# Shaping a minibinder against very short patch repair endonuclease

A tryptophan lies in the midst of this site on very short patch repair endonuclease, with other aromatic side chains on one side and a helix rich in arginine and lysine on the other. The binder is a 94-residue, three-helix protein. Every structure and binding outcome here comes from computational prediction, with nothing measured.

Target sequence: MADSLSPEGRSQLMSRVRGKGNQSTEMRMIAILRDAGITGWRRNQDLAGRPDFLFRPERVALFVDGCFWHGCPKCYRRPKSNQAFWDEKIRKNTARDRAVNRELKRKGWIVVRVWEHELKAPGKVAGKIRRALSRS

Starting binder: DPIFQFFIRALRMLVDEFEEAERRLRRRDAESEREAMREAEALLRELRYMKRLFREQYAGRMSDEDVRELEEIYDLLEELMEQFIRRERRRRAQ

Predicted starting complex, target first:
């Protein structure tokens, strides 16, 4: 069996996981950005918390959060089984989100988080992003 | 596919946490190392639980292609994490 600890094999595996985890939300956000004429973003950058999009000149870090995994107040529905496990997982994820926000802000980044469900209102999302870009 | 996305996003978060634990172990601060080792071991248990949950409760609701893709990714991550933890245990015992 191949040693998955090789630097290249490991890197390919991690990239595969991250790429597949972003496909649907990533494509929807890209459409919003393009339709609104918002440019200058880059994807898949290595920064604290691994934002989905970065605007380097404006120092804006954009996250598109899955409503379940990040505990969206409007969309999150507690699973019917294994509740202790899921409660702790959501608690840890939200705590990690807050820590990432603090670290990025300390480093001079403006952090924008958009819920996956909000992508159904592209005008509002674009407005939120434009306001952040203008504050930089 | 919502079920596929559910499990793959869980893996993304788990990978991020595992990489943080790895960074703490590489710093070799004794207090940080013990906490990071416990976290790495807990993450491996979490991965195994998620794999069991996926296979037992959700695999029948996905395409064969999506099932094969998730199984491969979970198996490879499990092997990677097991080998890392085993190697770190040997290093710390010396």

That tryptophan is the target's Trp69, which meets the binder's Phe6, Ala10 and Met13. Each round makes substitutions in the binder and compares the variant with the baseline, the best design so far.

## The target's arginines and their surroundings

Round 1 makes Asp16→Ala/Arg90→Ala. The binder's Asp16 forms salt bridges with the target's Arg18 and Arg50, while its Arg90 has no lasting contact. Does this pair leave predicted binding unchanged?

Result: No, predicted binding goes down. Ala16 only grazes the target's Arg96, and Ala90 stays out of contact. The lost salt bridges are the likely cause, though the two substitutions are not separated.

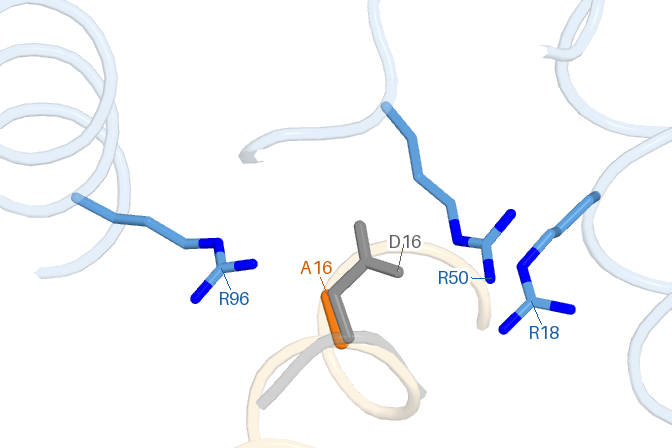
Asp16→Ala near the target's Arg18, Arg50 and Arg96, with the old side chain gray, the new one orange and target residues blue. Only one of the repeated predictions is pictured each time, with dashes for its possible hydrogen bonds; the discussion ignores those that don't recur across predictions.

Round 2 makes Glu69→Asp/Glu72→Thr. Both binder glutamates pair with the target's Arg16, and Glu69 also rests against and pairs with its Lys20. How would you characterise the predicted outcome?

Result: Greatly impaired binding, with no reliable placement on the target. Aspartate keeps the charge but has less reach, and threonine is neutral, so together they may leave this basic patch poorly matched.

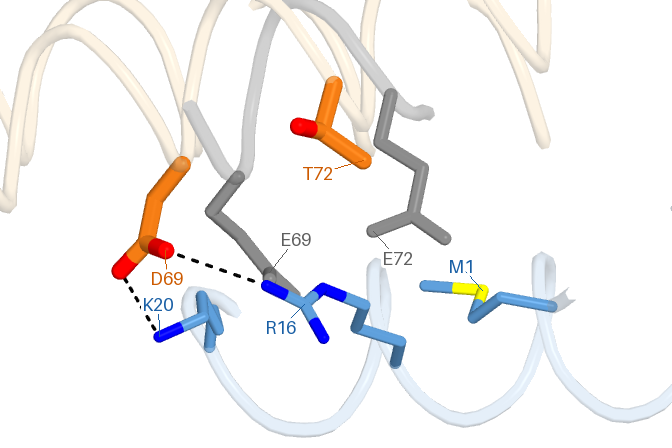
Glu69→Asp/Glu72→Thr beside the target's Arg16 and Lys20.

Round 3 makes Glu72→Arg, reversing a charge that pairs with the target's Arg16. Is this variant predicted to be a weaker or stronger partner?

Result: Weaker, it appears. The new arginine hardly meets the target's Arg16. The binder also loses Gln5's hydrogen bond to the backbone of the target's Lys20 and Glu69's packing against that lysine. Repulsion between like charges is a plausible cause.

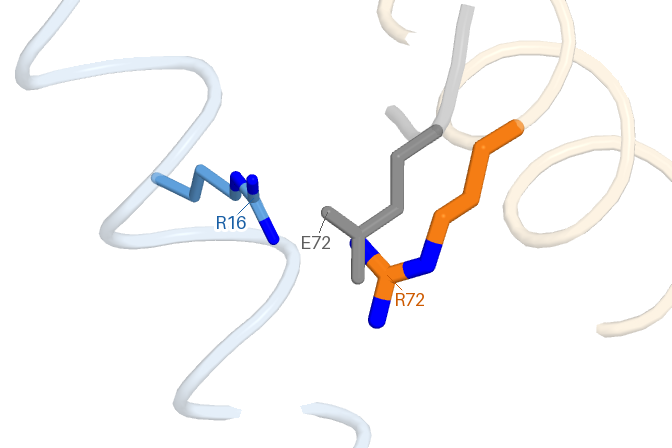
Glu72→Arg beside the target's Arg16.

Round 4 makes Glu69→Tyr, replacing the acid that bridges the target's Arg16 and Lys20. True or false: relative to the baseline, this is expected to favor binding.

Result: False; it is predicted to disfavor binding. Tyr69 lies against the target's Lys20 and hydrogen-bonds to its Arg16 backbone, but cannot form salt bridges. The binder's Arg12 and Glu17 gain polar contacts, while its Gln5, Phe6 and Ile8 lose contacts. The gains apparently cannot make up for the missing charge.

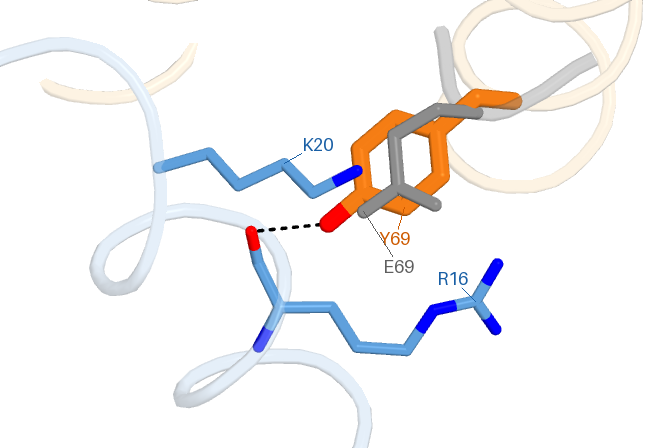
Glu69→Tyr with the target's Arg16 and Lys20.

Round 5 makes Leu77→Trp/Glu79→Leu. The binder's Leu77 nestles against the target's Leu13 and Met14, and its Glu79 just brushes the target's Ser4. Is the variant a predicted improvement over the baseline?

Result: No, it is a large step backward, and the modelled complex becomes uncertain. Tryptophan may be too bulky for a spot that leucine fills, although the substitution at 79 could contribute.

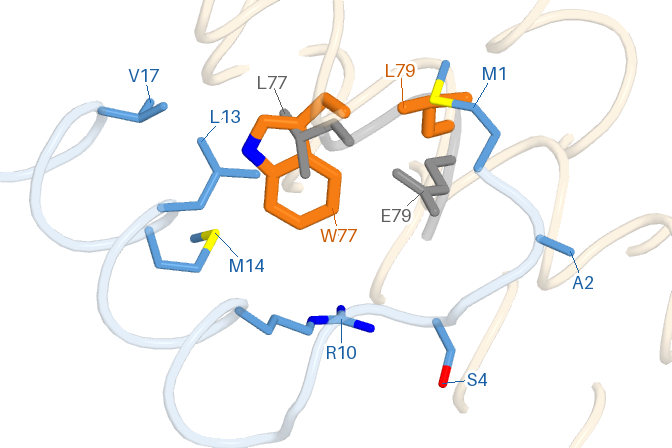
Leu77→Trp/Glu79→Leu near the target's Ser4, Leu13 and Met14.

Round 6 makes Glu19→Trp. This binder glutamate forms salt bridges with the target's Arg10, Arg18 and Arg50. Does the substitution leave predicted binding unchanged?

Result: No, predicted binding falls steeply, and no dependable arrangement emerges. Clustered arginines suit a carboxylate, so a large neutral ring probably both removes the attraction and crowds the space.

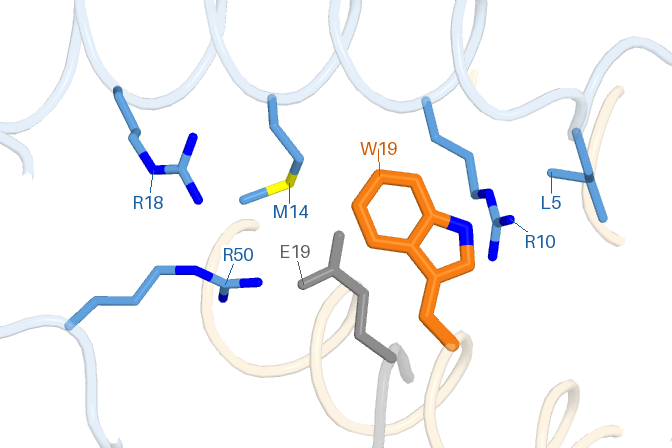
Glu19→Trp among the target's Arg10, Arg18 and Arg50.

Round 7 makes Glu69→Leu, again at the partner of the target's Arg16 and Lys20. How would you characterise the predicted outcome?

Result: Severely impaired binding, without a trustworthy docked structure. Leucine offers neither charge nor tyrosine's hydrogen bond. With the earlier variants, this suggests that position 69 needs both the charge and the reach of glutamate.

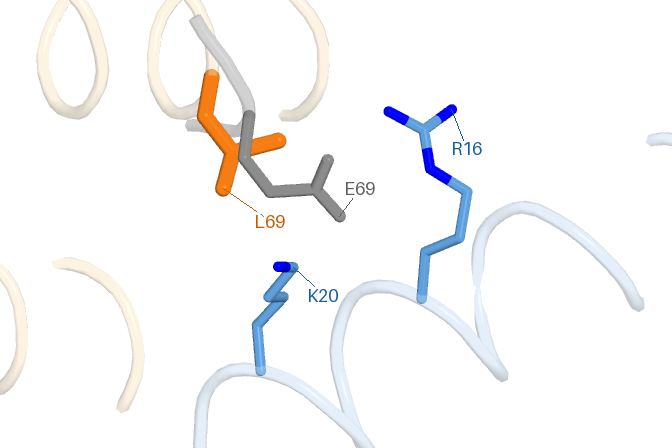
Glu69→Leu with the target's Arg16 and Lys20.

Round 8 makes Asp16→Gln/Glu46→Leu. The binder's Asp16 pairs with the target's Arg18 and Arg50; its Glu46 lies along the target's Phe85 and Lys89, forming a salt bridge with the lysine. Is this a weaker or stronger predicted partner?

Result: Much weaker, it appears, and the binder's position cannot be settled. Neutralising acids in separate basic patches probably costs too much attraction, but each substitution's share is unknown.

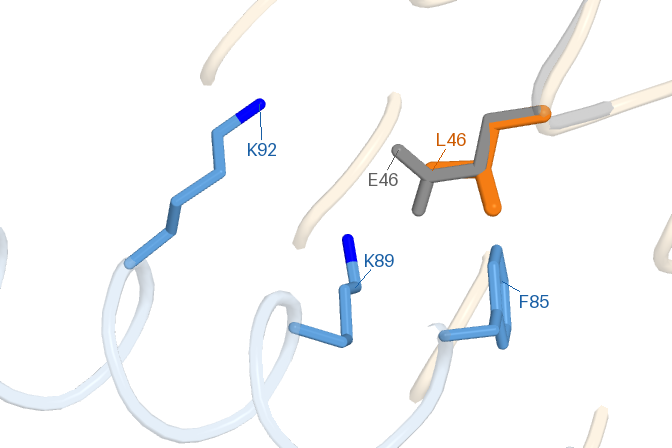
Glu46→Leu near the target's Phe85, Lys89 and Lys92, with the variant overlaid on the earlier design's pose.

Round 9 makes Arg12→Val. The binder's Arg12 leans on the target's Arg18 and Asn22, hydrogen-bonds to that asparagine and pairs with the target's Asp52. True or false: this is expected to favor binding.

Result: True, in the prediction, and Val12 joins the baseline. It fits against the target's Val17, Arg18 and Gly21. Compact nonpolar packing, with less positive charge beside Arg18, seems to outweigh the lost polar bonds. A salt bridge alone does not prove a residue is well suited.

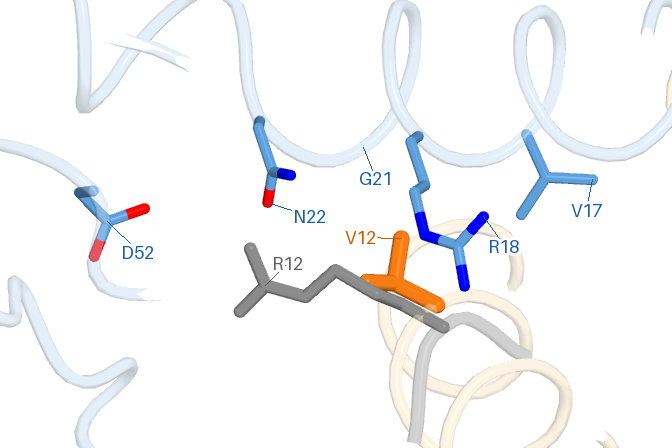
Arg12→Val with the target's Val17, Arg18, Gly21, Asn22 and Asp52.

## The aromatic patch and the margins

Round 10 makes Ile3→Ala/Glu79→Arg. Neither binder residue holds a steady contact with the target in this baseline. Is the variant a predicted improvement?

Result: No, it is a major step backward. Neither new residue engages the target, yet the binder's Phe4 and Gln5 lose contacts with the target's Lys20, and Phe6 loses its packing against the target's Trp69. New contacts form with the target's Lys89 and Trp86. Added positive charge might be unwelcome, but the local contacts do not explain this shift.

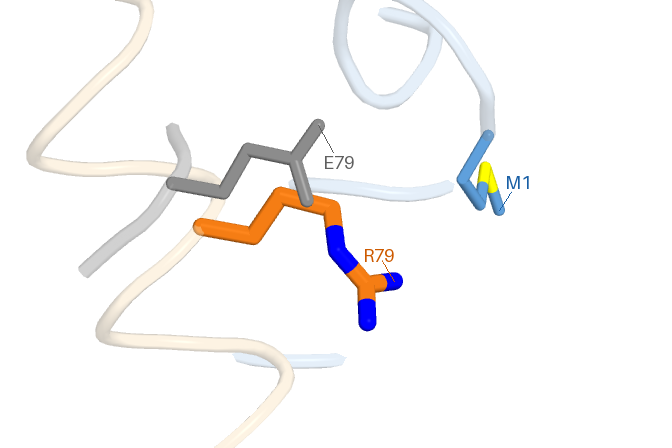
Ile3→Ala/Glu79→Arg, showing position 79 and the target's Met1.

Round 11 makes Tyr49→Met. The binder's Tyr49 sits against the target's Asn82 and Phe85 and hydrogen-bonds to the asparagine. Does this leave predicted binding unchanged?

Result: No, predicted binding goes up, and Met49 is carried forward. It contacts the target's Phe85, as the binder's Leu53 now does. The binder's Glu46 gains a salt bridge to the target's Lys92, while its Gln83 leaves the target's Leu5. The hydroxyl appears dispensable, and a less polar side chain may sit better here.

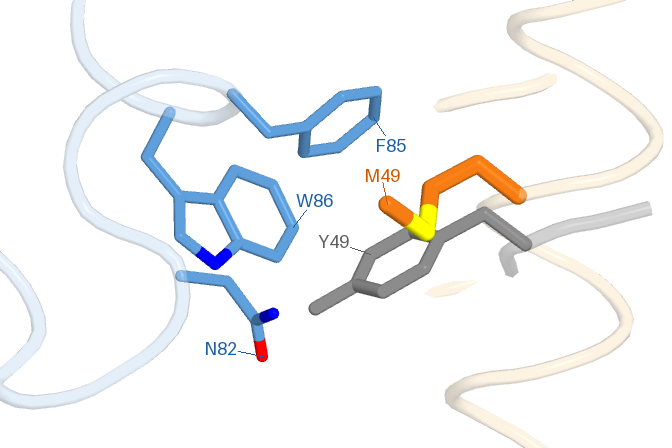
Tyr49→Met beside the target's Asn82, Phe85 and Trp86.

Round 12 makes Ala42→Thr/Met49→Phe. The binder's Ala42 has no persistent contact, and its Met49 touches the target's Phe85. How would you characterise the predicted outcome?

Result: Improved binding, so both substitutions enter the baseline. Phe49 spans the target's Asn82 and Phe85, although the binder's Leu53 slips off Phe85. Thr42 only skims the target's Lys92. A broad ring without a hydroxyl plausibly suits this surface, but the gain belongs to the pair.

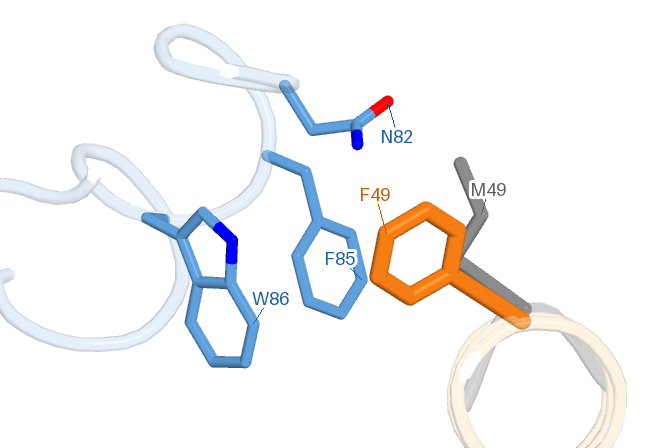
Met49→Phe with the target's Asn82, Phe85 and Trp86.

Round 13 makes Arg92→Leu, near the binder's C-terminus and clear of the target. Is this a weaker or stronger predicted partner?

Result: Apparently neither, and the baseline keeps Arg92. Leucine makes no lasting contact either, which probably explains the indifference.

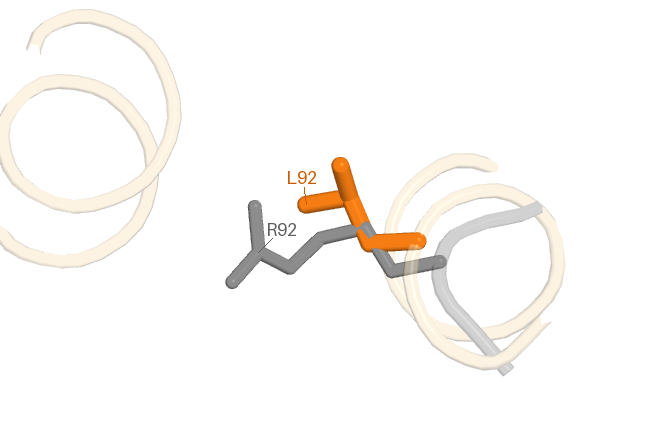
Arg92→Leu, with no target residue near enough to draw.

Round 14 makes Met13→Ser. The binder's Met13 presses against the target's Trp69, His70 and Asn93. True or false: this is expected to favor binding.

Result: False; it is predicted to disfavor binding. Serine makes only glancing contact with the target's Lys89 and Asn93. The binder's Val12 also loses its packing against the target's Arg18, and Glu46 its packing against Lys89. A short polar side chain probably leaves the space beside the rings unfilled.

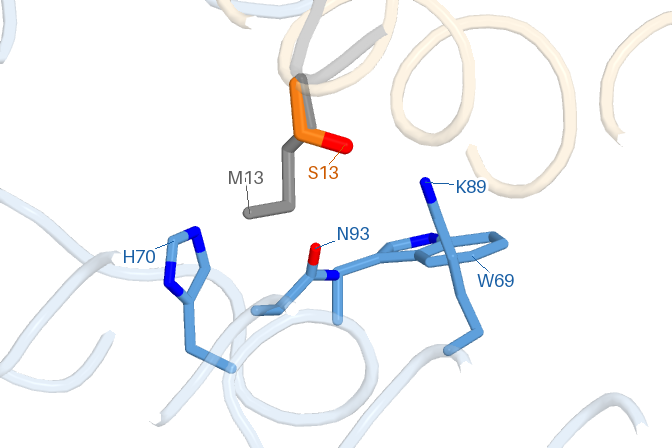
Met13→Ser among the target's Trp69, His70, Lys89 and Asn93.

Round 15 makes Leu11→Ala, at a binder position that scarcely reaches the target's Val17. Is the variant a predicted improvement?

Result: No, it is on par, and Leu11 stays. Alanine's contact is just as faint. The binder's Val15, Glu17 and Leu77 each give up some packing without evident cost, and position 11 seems peripheral.

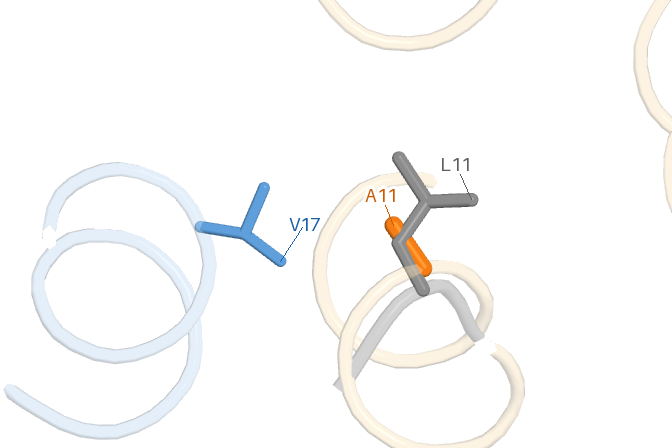
Leu11→Ala near the target's Val17.

Round 16 makes Glu20→Asp/Gln83→His. In this baseline the binder's Glu20 pairs with the target's Arg96, and its Gln83 touches the target's Leu5. Does the pair leave predicted binding unchanged?

Result: Yes, essentially unchanged, and neither is adopted. Asp20 keeps the salt bridge and His83 still meets the target's Leu5, though the binder's Leu80 no longer does. Each replacement seems able to do its predecessor's job.

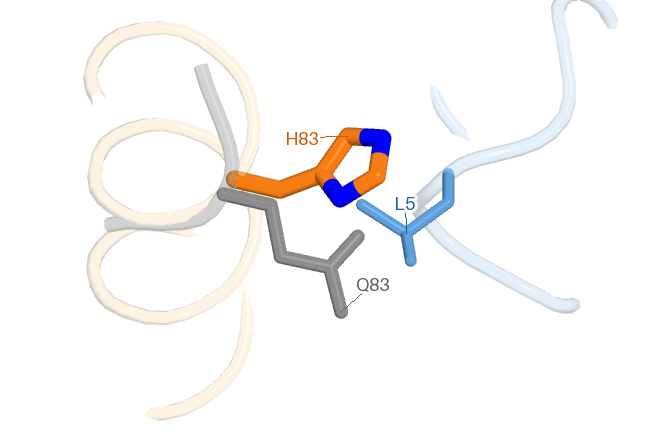
Gln83→His beside the target's Leu5.

Round 17 makes Phe49→Leu, replacing the binder ring that covers the target's Asn82 and Phe85. How would you characterise the predicted outcome?

Result: Impaired binding, so Phe49 stays. Leucine reaches the target's Phe85 but not its Asn82. This single substitution suggests that being nonpolar is not enough, and that the ring's reach and flat face matter.

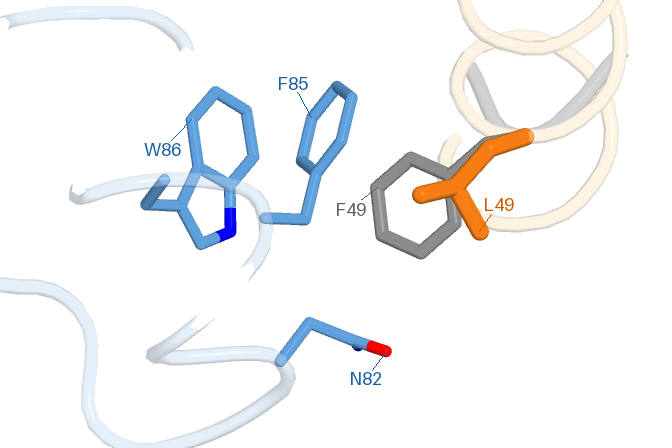
Phe49→Leu with the target's Asn82, Phe85 and Trp86.

## The partner of the target's Arg16

Round 18 makes Glu72→Ser, replacing a binder acid paired with the target's Arg16. Is this a weaker or stronger predicted partner?

Result: Apparently neither, and Glu72 is retained. Serine hydrogen-bonds to that arginine in place of the salt bridge. With the binder's Glu69 still present, a neutral polar partner seems sufficient, so the drop in round 3 more likely reflects added positive charge than the missing acid.

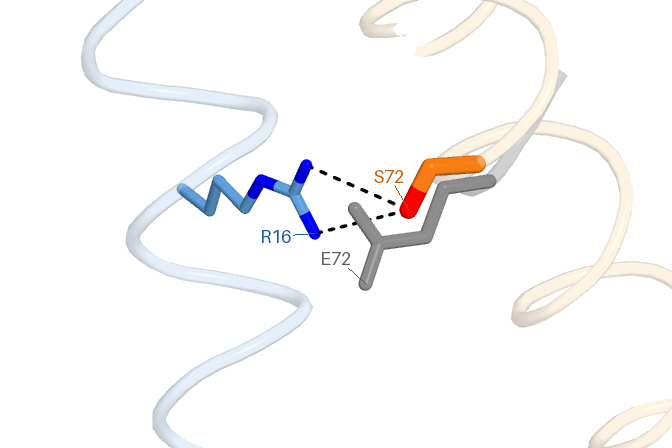
Glu72→Ser beside the target's Arg16.

## The whole interface

The best design is the one from round 12, differing from the start by Arg12→Val/Ala42→Thr/Tyr49→Phe. It is predicted to bind far better than the starting binder, with a confidently modelled interface.

Final binder: DPIFQFFIRALVMLVDEFEEAERRLRRRDAESEREAMREAETLLRELRFMKRLFREQYAGRMSDEDVRELEEIYDLLEELMEQFIRRERRRRAQ

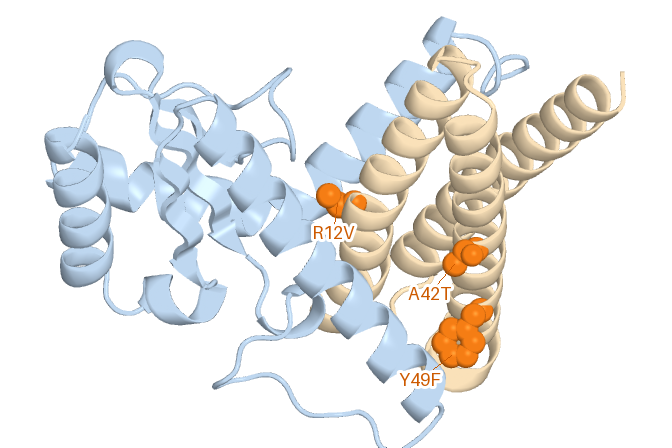
The final complex, with the target pale blue, the binder pale orange and the side chains that differ from the start as orange spheres.

The predictions favor acids facing the target's basic residues, most clearly the binder's Glu19 at the target's Arg10 and Arg18, and its Glu69 at Arg16 and Lys20. The binder's Asp16 and Glu46 also look worth keeping, though they were changed only in pairs. Position 72 accepts glutamate or serine, and position 20 appears to accept either acid.

Between these charges, the predictions favor well-fitted nonpolar side chains on the binder: compact valine at 12 against the target's Val17 and Gly21, long methionine at 13 against its Trp69 and His70, and phenylalanine at 49 against its Asn82 and Phe85. The binder's Phe6 and Met50 also cover the target's aromatic rings in the model, but were never varied. Binder positions 11 and 92 tolerate the changes tried.

The predictions argue against neutral replacements at binder positions 19 and 69, arginine at 12 or 72, serine at 13 and leucine at 49. On the less certain evidence of paired substitutions, they also discourage a bulky ring at 77 and added positive charge at 79.